# Editing a minibinder against the IS66 family element Orf2 protein

The target was the Orf2 protein of an IS66 family element.

Target sequence: MITLPSGSRIWLVAGITDMRNGFNGLAARVQNVLNDDPFGGHLFIFRGRRGDMIKILWADEDGLCLFVKRLERGRFVWPGVSDGKIHLTPAQLAMLLEGLNWKHPQRVYQPGLRV

Starting binder: HERERLRRRYEREYERLERYAERLRRLLREEGGRLSEEERRYYRTRLAYLEFLLMILEHRYYRRFEDDDDDDEFQFTFKGDNHRSELRYERRRQ

Modelled complex:
């Protein structure tokens, strides 16, 4: 599996985030609520009240990137009673992006050379 | 010289990932009914991550090698079977 650059961490931000927030609002949330650096090269993942949309914020060299994904059916799996931020591995991020339960280990299958 | 070597590296990486992503799309589309639930889950998960990486790589390629003057923001939109995705970029005001 292709991985993110070394040293980059993936942070899932617990709780409900107002999905009307854009670049500056989410960056401020990282700074003020998480006491972290939105320009530090890490990914920050937020989910809204409805659960069908996530936003991922990170910085590159001279700007901010915002990835937005909305599911047409279902909800992204999120921590129930948690606060702050939770570290995800790339494999957990992959499961999250597909709307699967990343909190439960699911590495039961390794494909052959099919693809 | 050095710039062109780096451009070719980016293009090779993008092409490799896109070919892999397309193989997964074809597999899920054409053989999905014959795959186990675990196999479908694995391939869909990898495809979702590859699509995310491709969007990042395409953005970096655009920012590094494009000559045009579209420097403040851009976006890419992607739609799959059960999702819609978008990557936005905003240059930091300096």
């Amino acid at each position: 599996m292709i991985t993110l650059p070394s040293g980059s961490r993936i942070w899932l931000v617990a709780g409900i985030t107002d999905m009307r927030n854009g670049f500056n609002g989410l960056a401020a949330r990282v700074q003020n609520v998480l006491n972290d650096d939105p320009f530090g090269g890490h990914l920050f993942i937020f989910r809204g009240r409805r659960g069908d949309m996530i936003k991922i914020l990170w910085a590159d060299e001279d700007g901010l990137c915002l990835f937005v994904k909305r599911l047409e059916r279902g909800r992204f799996v999120w921590p129930g009673v948690s606060d702050g931020k939770i570290h995800l591995t790339p494999a957990q991020l992959a499961m999250l992006l597909e709307g699967l339960n990343w909190k439960h280990p699911q590495r039961v299958y390794q494909p052959g050379l099919r693809v | 010289h050095e710039r062109e070597r780096l451009r070719r590296r980016y293009e090779r990486e993008y092409e490799r990932l896109e070919r892999y992503a397309e193989r997964l799309r074809r597999l899920l589309r054409e053989e999905g009914g014959r795959l186990s639930e675990e196999e479908r889950r694995y391939y869909r998960t990898r495809l979702a991550y590859l699509e995310f990486l491709l969007m990042i790589l395409e953005h970096r390629y655009y920012r590094r090698f494009e000559d045009d003057d579209d420097d403040d923001e851009f976006q890419f939109t992607f739609k799959g079977d059960n999702h819609r995705s978008e990557l936005r970029y905003e240059r930091r005001r300096q």

All structures and binding effects here are computed predictions, not experimental measurements.

## R44K

R44K left predicted affinity about the same. In the binder's second helix, R44 had packed against target E98 and formed a salt bridge with it, whereas lysine only grazed that residue. Elsewhere, binder L57 picked up a contact with target I2. The salt bridge seemed dispensable in this setting, but the edit offered no advantage, and the starting design remained the parent.

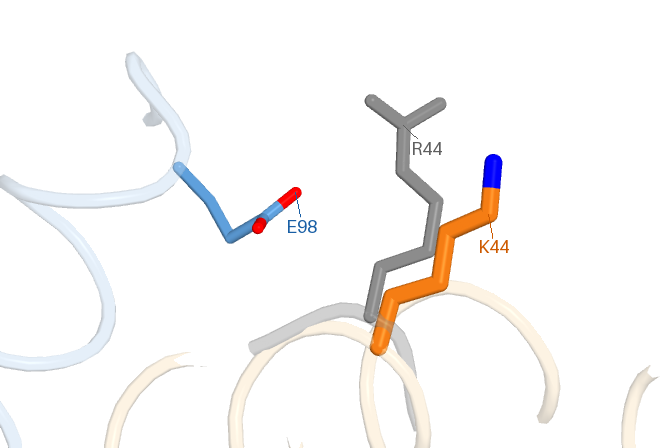
R44K beside target E98, with the old side chain in gray, the new one in orange and target residues in blue. Each close-up shows one of several predicted models, with close polar atoms joined by dashes; a bond that most other predictions lack is treated as absent in the text.

## L87W

L87W was predicted to be harmless, though no improvement. L87, on the binder's second strand, lay against target W58 and F67. Tryptophan kept both partners and also reached target C65, while binder L57 again touched target I2. This hydrophobic patch apparently had room for a larger nonpolar side chain without rewarding the extra bulk. The edit was not kept.

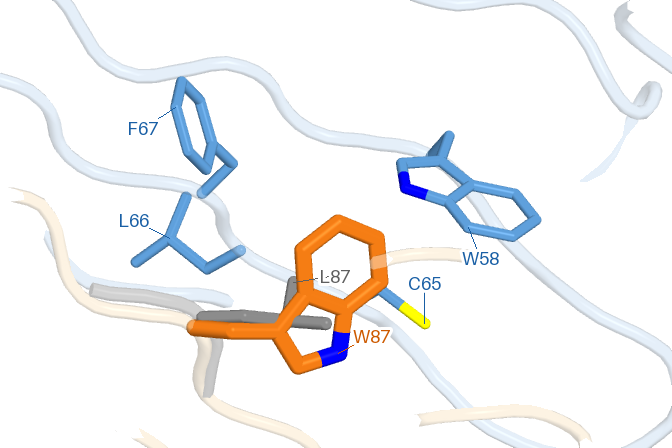
L87W with target W58, C65, L66 and F67.

## R23K

Predicted affinity hardly moved with R23K. The arginine, in the binder's first helix, had only brushed V115 at the target's C-terminus, and lysine made no consistent contact with the target. A swap that preserves charge at the fringe of an interface often changes little. The parent stayed as it was.

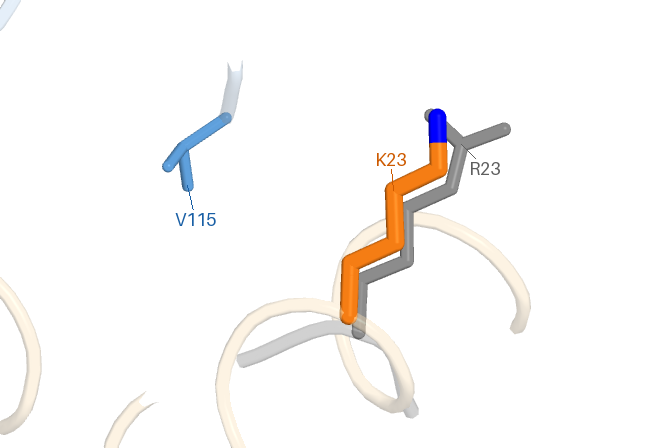
R23K and target V115.

## F52V

The F52V mutant was expected to be a weaker binder. From the second helix, F52 had reached into a hydrophobic cluster made of target L43, I56, W58, F67 and L97. With valine the complex could not be modelled confidently, so its new contacts were unknown. Valine is much shorter than phenylalanine and less suited to a helix, and it probably could not fill the space the ring had occupied. F52 was retained.

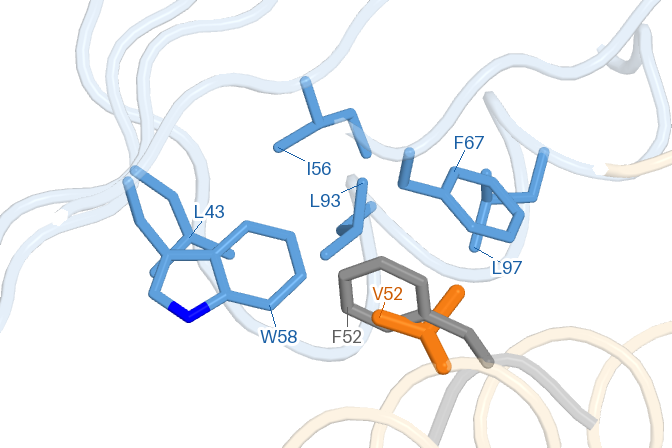
F52V among target L43, I56, W58, F67, L93 and L97.

## L24P+E86D+Y89D

Predicted affinity fell with L24P+E86D+Y89D, and no reliable bound arrangement emerged. In the parent, L24 of the first helix had barely met target V115, and E86 of the second strand had paired through its backbone with target V68. Farther along that strand, Y89 had hydrogen-bonded to target D62 and G63 and packed against G63, L64 and C65.

Each edit was a plausible culprit. Proline disrupts helices, aspartate is a poor strand former, and Y89D replaced a ring with a negative charge near acidic target D62. Their effects could not be separated, and all were dropped.

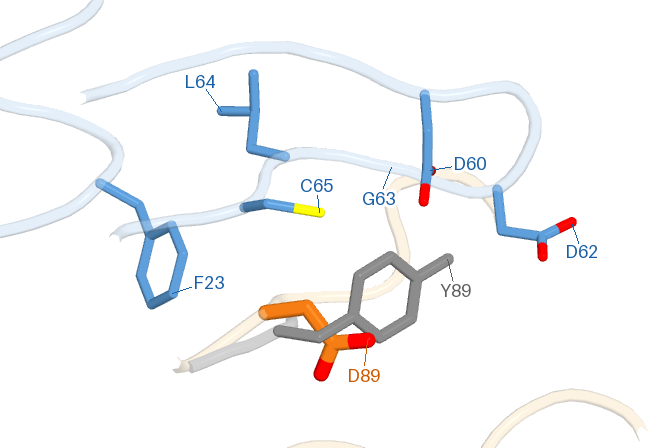
Y89D with target F23, D60 and the D62 to C65 stretch.

## Y89W

Y89W was expected to help, and this mutant became the parent. Tryptophan gave up tyrosine's hydrogen bonds to target D62 and G63 and its packing on L64 and C65. Instead, it hydrogen-bonded to target D60 and lay against D62 and G63. Elsewhere, binder L57 gained contact with target I2, and binder E39 lost its hydrogen bond to target Y109.

An indole offers a broad, flat face and an NH donor, which may have suited this acidic loop better than a phenol did. The fit of the contacts seemed to matter more than their number.

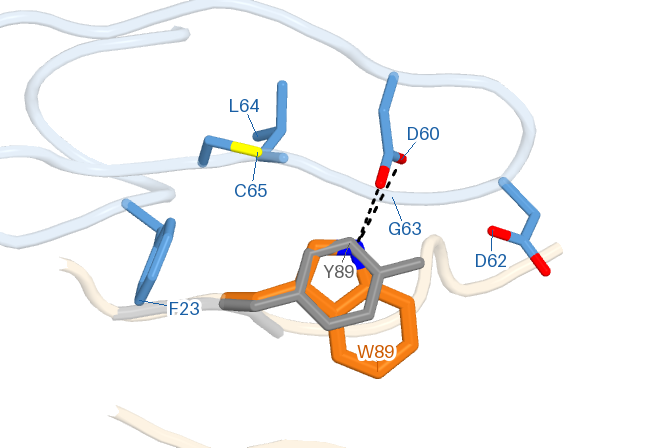
Y89W alongside target F23, D60, D62, G63, L64 and C65.

## F52Y+E90M

F52Y+E90M was predicted to be very harmful. Tyrosine at 52 made no steady contact with the target, where phenylalanine had been nestled in the hydrophobic cluster, and binder R44 lost its salt bridge to target E98. On the second strand, M90 did what E90 had done, packing on target F23 and pairing through its backbone with L64.

Suspicion fell mainly on F52Y, since a hydroxyl is costly to bury among nonpolar groups, although neither edit was tested alone. The mutant was discarded.

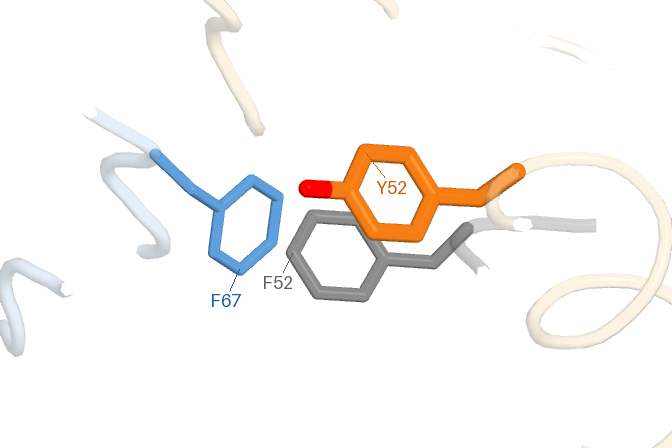
F52Y near target F67, with the old binder superimposed on the new pose.

## E90Q

Predicted affinity rose with E90Q, which was carried forward. Glutamine packed on target F23 and kept the backbone hydrogen bond to L64, just as glutamate had, so the contacts did not explain the gain. Removing a charge beside an aromatic ring, with little change in shape, may have eased burial. Methionine had removed the charge too, but any benefit could have been masked by the accompanying F52Y.

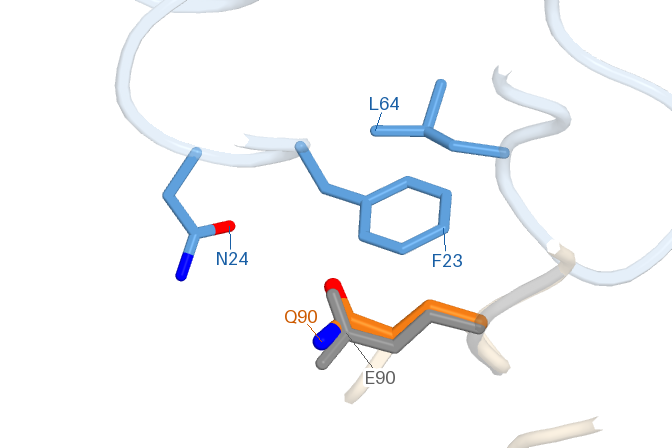
E90Q next to target F23, N24 and L64.

## R84T+R88I

R84T+R88I made no appreciable difference to predicted affinity. Both positions lay on the binder's second strand. T84 preserved the backbone hydrogen bond to target R70, and I88 preserved both the backbone bond to target L66 and the packing on F23. Threonine and isoleucine are comfortable in strands, and main-chain pairing needs no particular side chain, which probably explained the tolerance. The parent kept its arginines.

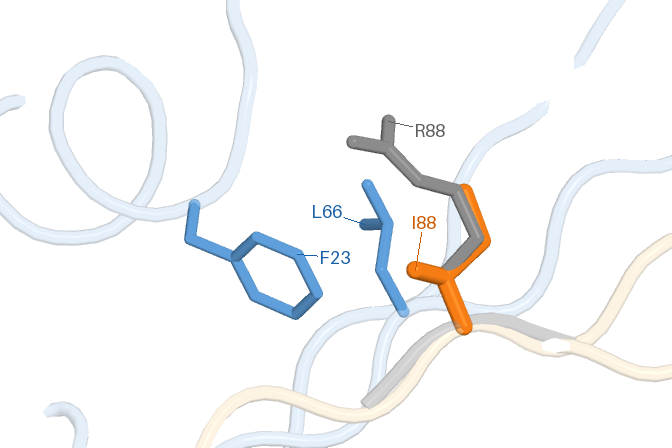
R88I with target F23 and L66.

## E39W+R41W+M55Y

The E39W+R41W+M55Y mutant was expected to be a much weaker binder. All three edits put large rings on the second helix. In this parent's model, E39 hydrogen-bonded to and packed on target Y109 and formed a salt bridge with R114, whereas W39 had no lasting target contact. W41 still touched target L100, and Y55 still touched target F67.

Binder Y49 gained packing on target P90, and binder R88 on target L66, but binder F52 lost target W58 and binder H83 lost target L71. The missing polar contacts or crowding near F52 could have been responsible. None of the edits was adopted.

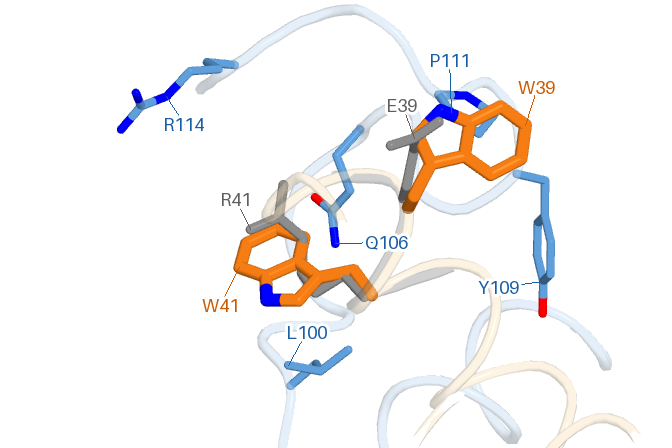
R41W and E39W with target L100, Q106, Y109, P111 and R114.

## R84E+E86D+Q90Y

Predicted affinity dropped sharply with R84E+E86D+Q90Y, and the parent was retained. The edited strand positions kept their backbone bonds to target R70, V68 and L64. E84 even added a salt bridge to target R70, and Y90 still packed on target F23.

The losses appeared elsewhere: binder A48 left target L97, binder F52 left target W58, and binder W89 left target G63. Meanwhile, the first helix gained contacts with target I2 and V115. This suggested a shift in how the binder sat, for which a new salt bridge and peripheral packing did not compensate. E86D had now appeared in two unfavorable mutants, but never on its own.

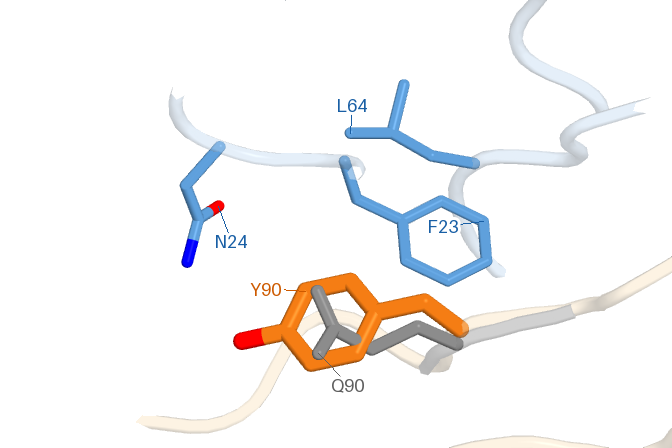
Q90Y beside target F23, N24 and L64.

## R63K+L87A

R63K+L87A was expected to hurt badly. R63, on the second helix, had formed salt bridges with target D60 and D62, and lysine held only D62. Alanine at 87 merely skimmed target L66 and F67, where leucine had packed against W58 and F67. Binder R91 gained a salt bridge to target D62, apparently to little avail. A gap over the aromatic patch was a likely cost, though R63K may have contributed. Both edits were left behind.

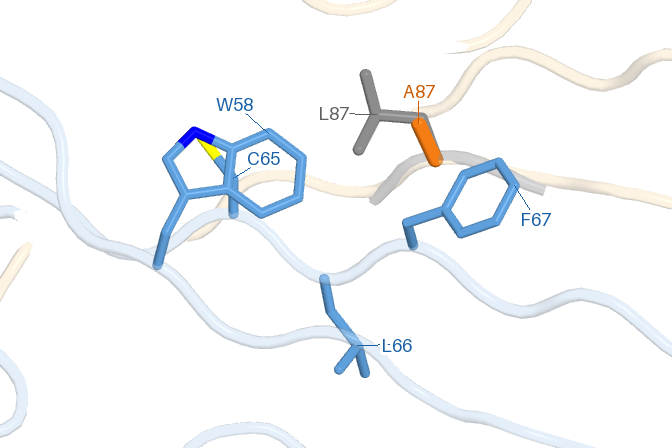
L87A facing target W58, C65, L66 and F67.

## S85T+L87E

With S85T+L87E, predicted affinity fell steeply, and the model could not place the binder with confidence. In the parent, S85 and L87 both touched target F67 from the same face of the strand, and L87 also met target W58. Serine to threonine is a modest change, so a charged glutamate against those rings seemed the likelier problem. The pair was not kept.

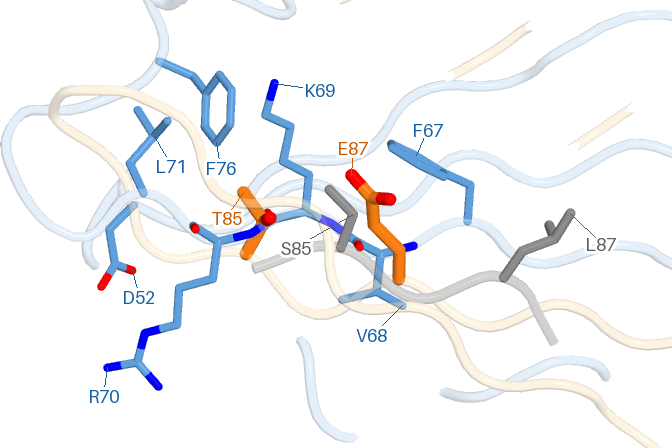
L87E and S85T with target residues including F67, V68, K69 and R70, the mutant overlaid on the parent's pose.

## L87Q

L87Q alone was predicted to be very harmful and was rejected. Again there was no trustworthy pose from which to read new contacts. Glutamine is uncharged and close to leucine in size, so polarity itself appeared to be unwelcome against target W58 and F67. A need for a sizeable hydrophobic side chain fitted every result at 87: tryptophan was tolerated, while the mutants with alanine, glutamate or glutamine fared far worse.

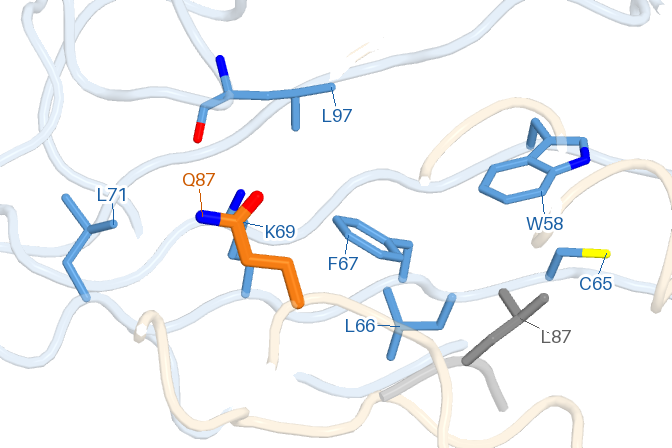
L87Q with target residues including W58, C65, L66 and F67, the mutant overlaid on the parent's pose.

## R46T+M55L+S85N

The R46T+M55L+S85N mutant was expected to be a stronger binder, and it took over as the parent. On the second helix, neither residue at 46 made steady contact with the target, and L55 packed on target F67 as methionine had. On the strand, N85 kept serine's contact with target F67 and extended to K69. Binder T45 gained packing on target E98 and L100, while binder F52 lost target L43 and binder H83 lost target L71.

Asparagine's longer reach or leucine's lower flexibility may have improved the fit around target F67, but no single edit could be credited.

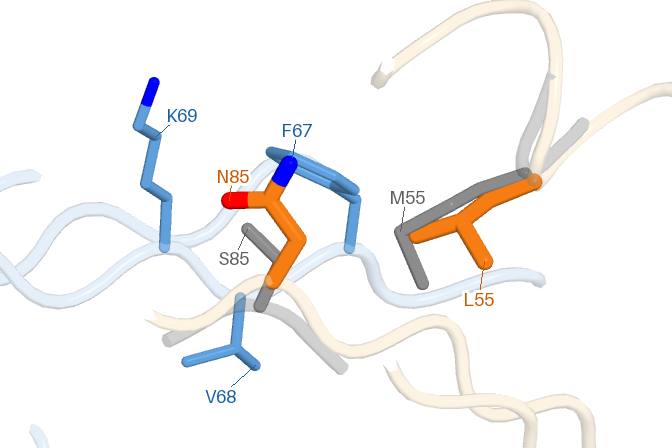
S85N and M55L around target F67, V68 and K69.

## Y49W+R88Y

Y49W+R88Y was predicted to be roughly neutral. On the second helix, W49 kept tyrosine's contacts with target L93 and A94 and added M1 and L97. Y88 kept the packing on target F23 and the backbone bond to L66, reached V68, and removed a positive charge that had been close to target K55.

Binder R41 gained a hydrogen bond to target Q106 and binder R91 a salt bridge to target D62, but binder T45 lost target E98 and L100. The gains and losses may have cancelled, and the parent was unchanged.

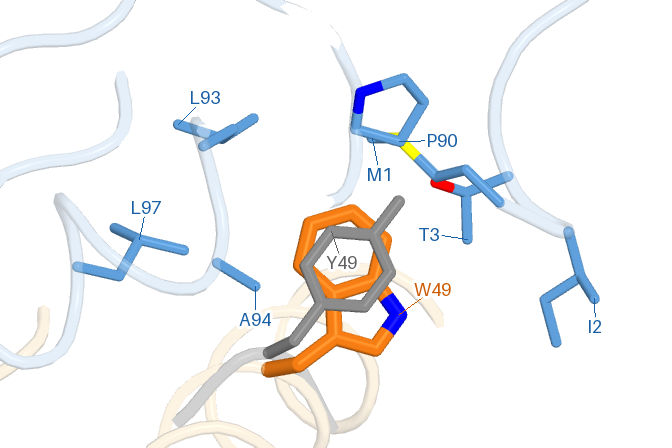
Y49W with target residues including M1, L93, A94 and L97.

## E38W+T45A

Predicted affinity rose with E38W+T45A, and both edits were kept. Near the start of the second helix, E38 had formed a salt bridge with target R107 and packed on Y109. Tryptophan instead lay against target Q106 and R107. A45 held on to target A94 and M95 but lacked threonine's contacts with E98 and L100, and binder E39 lost its hydrogen bond to target Y109.

An indole can stack well on an arginine, and alanine favors a helix more than threonine does. Either might have outweighed the lost contacts, but they were only tested together.

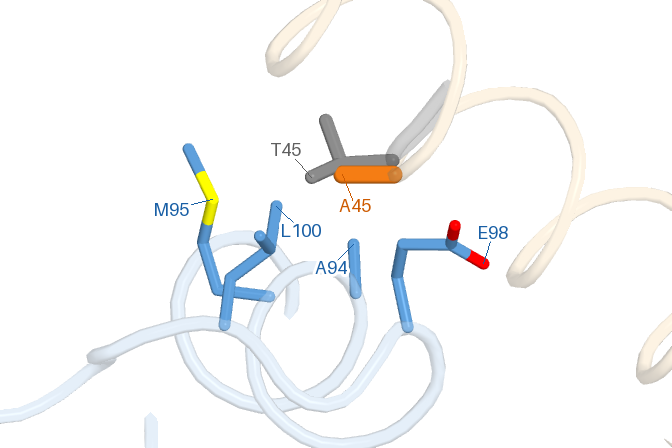
T45A against target A94, M95, E98 and L100.

## The final design

The best design overall carried E38W+T45A+R46T+M55L+S85N+Y89W+E90Q. It was expected to be a much stronger binder than the starting design, and its interface was modelled with confidence.

Final binder: HERERLRRRYEREYERLERYAERLRRLLREEGGRLSEWERRYYRATLAYLEFLLLILEHRYYRRFEDDDDDDEFQFTFKGDNHRNELRWQRRRQ

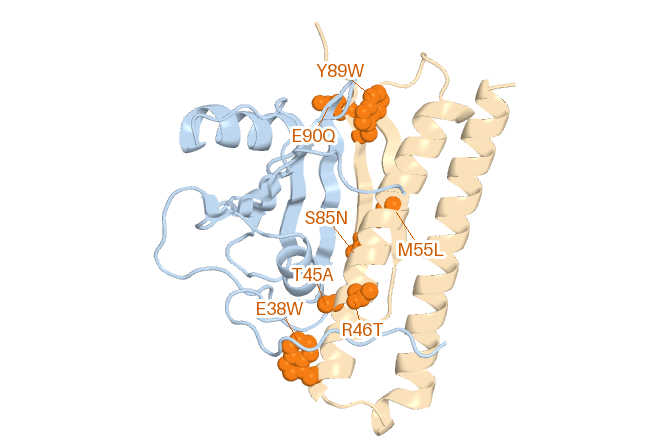
The whole final complex, with the target in pale blue, the binder in pale orange and side chains that differ from the start as orange spheres.

## What this target wants from a binder

The predictions favored a helix and a strand that together covered the hydrophobic patch around target W58 and F67. Binder positions 52 and 87 carried the clearest requirements, with phenylalanine preferred at 52 and a sizeable nonpolar residue, leucine or tryptophan, at 87. Binder L55 and N85 flanked them against target F67, although their support came only from a combined mutant.

The binder's second strand paired through its backbone with target L64, V68, L66 and R70, and positions 84 and 88 accepted some side-chain changes. Single edits supported tryptophan at 89, hydrogen-bonding to target D60, and neutral glutamine at 90 beside target F23. Binder R63 complemented target D60 and D62 in the final model. Farther along the interface, the predictions favored the pairing of binder W38 against target R107 with a small A45 against target A94 and M95.

The models argued against shrinking the side chains at 52 or 87 or making them polar and, less conclusively, against aspartate in the pairing strand, proline in the first helix, or several bulky additions at once. Extra salt bridges and peripheral contacts did not raise predicted affinity when the central hydrophobic packing was disturbed.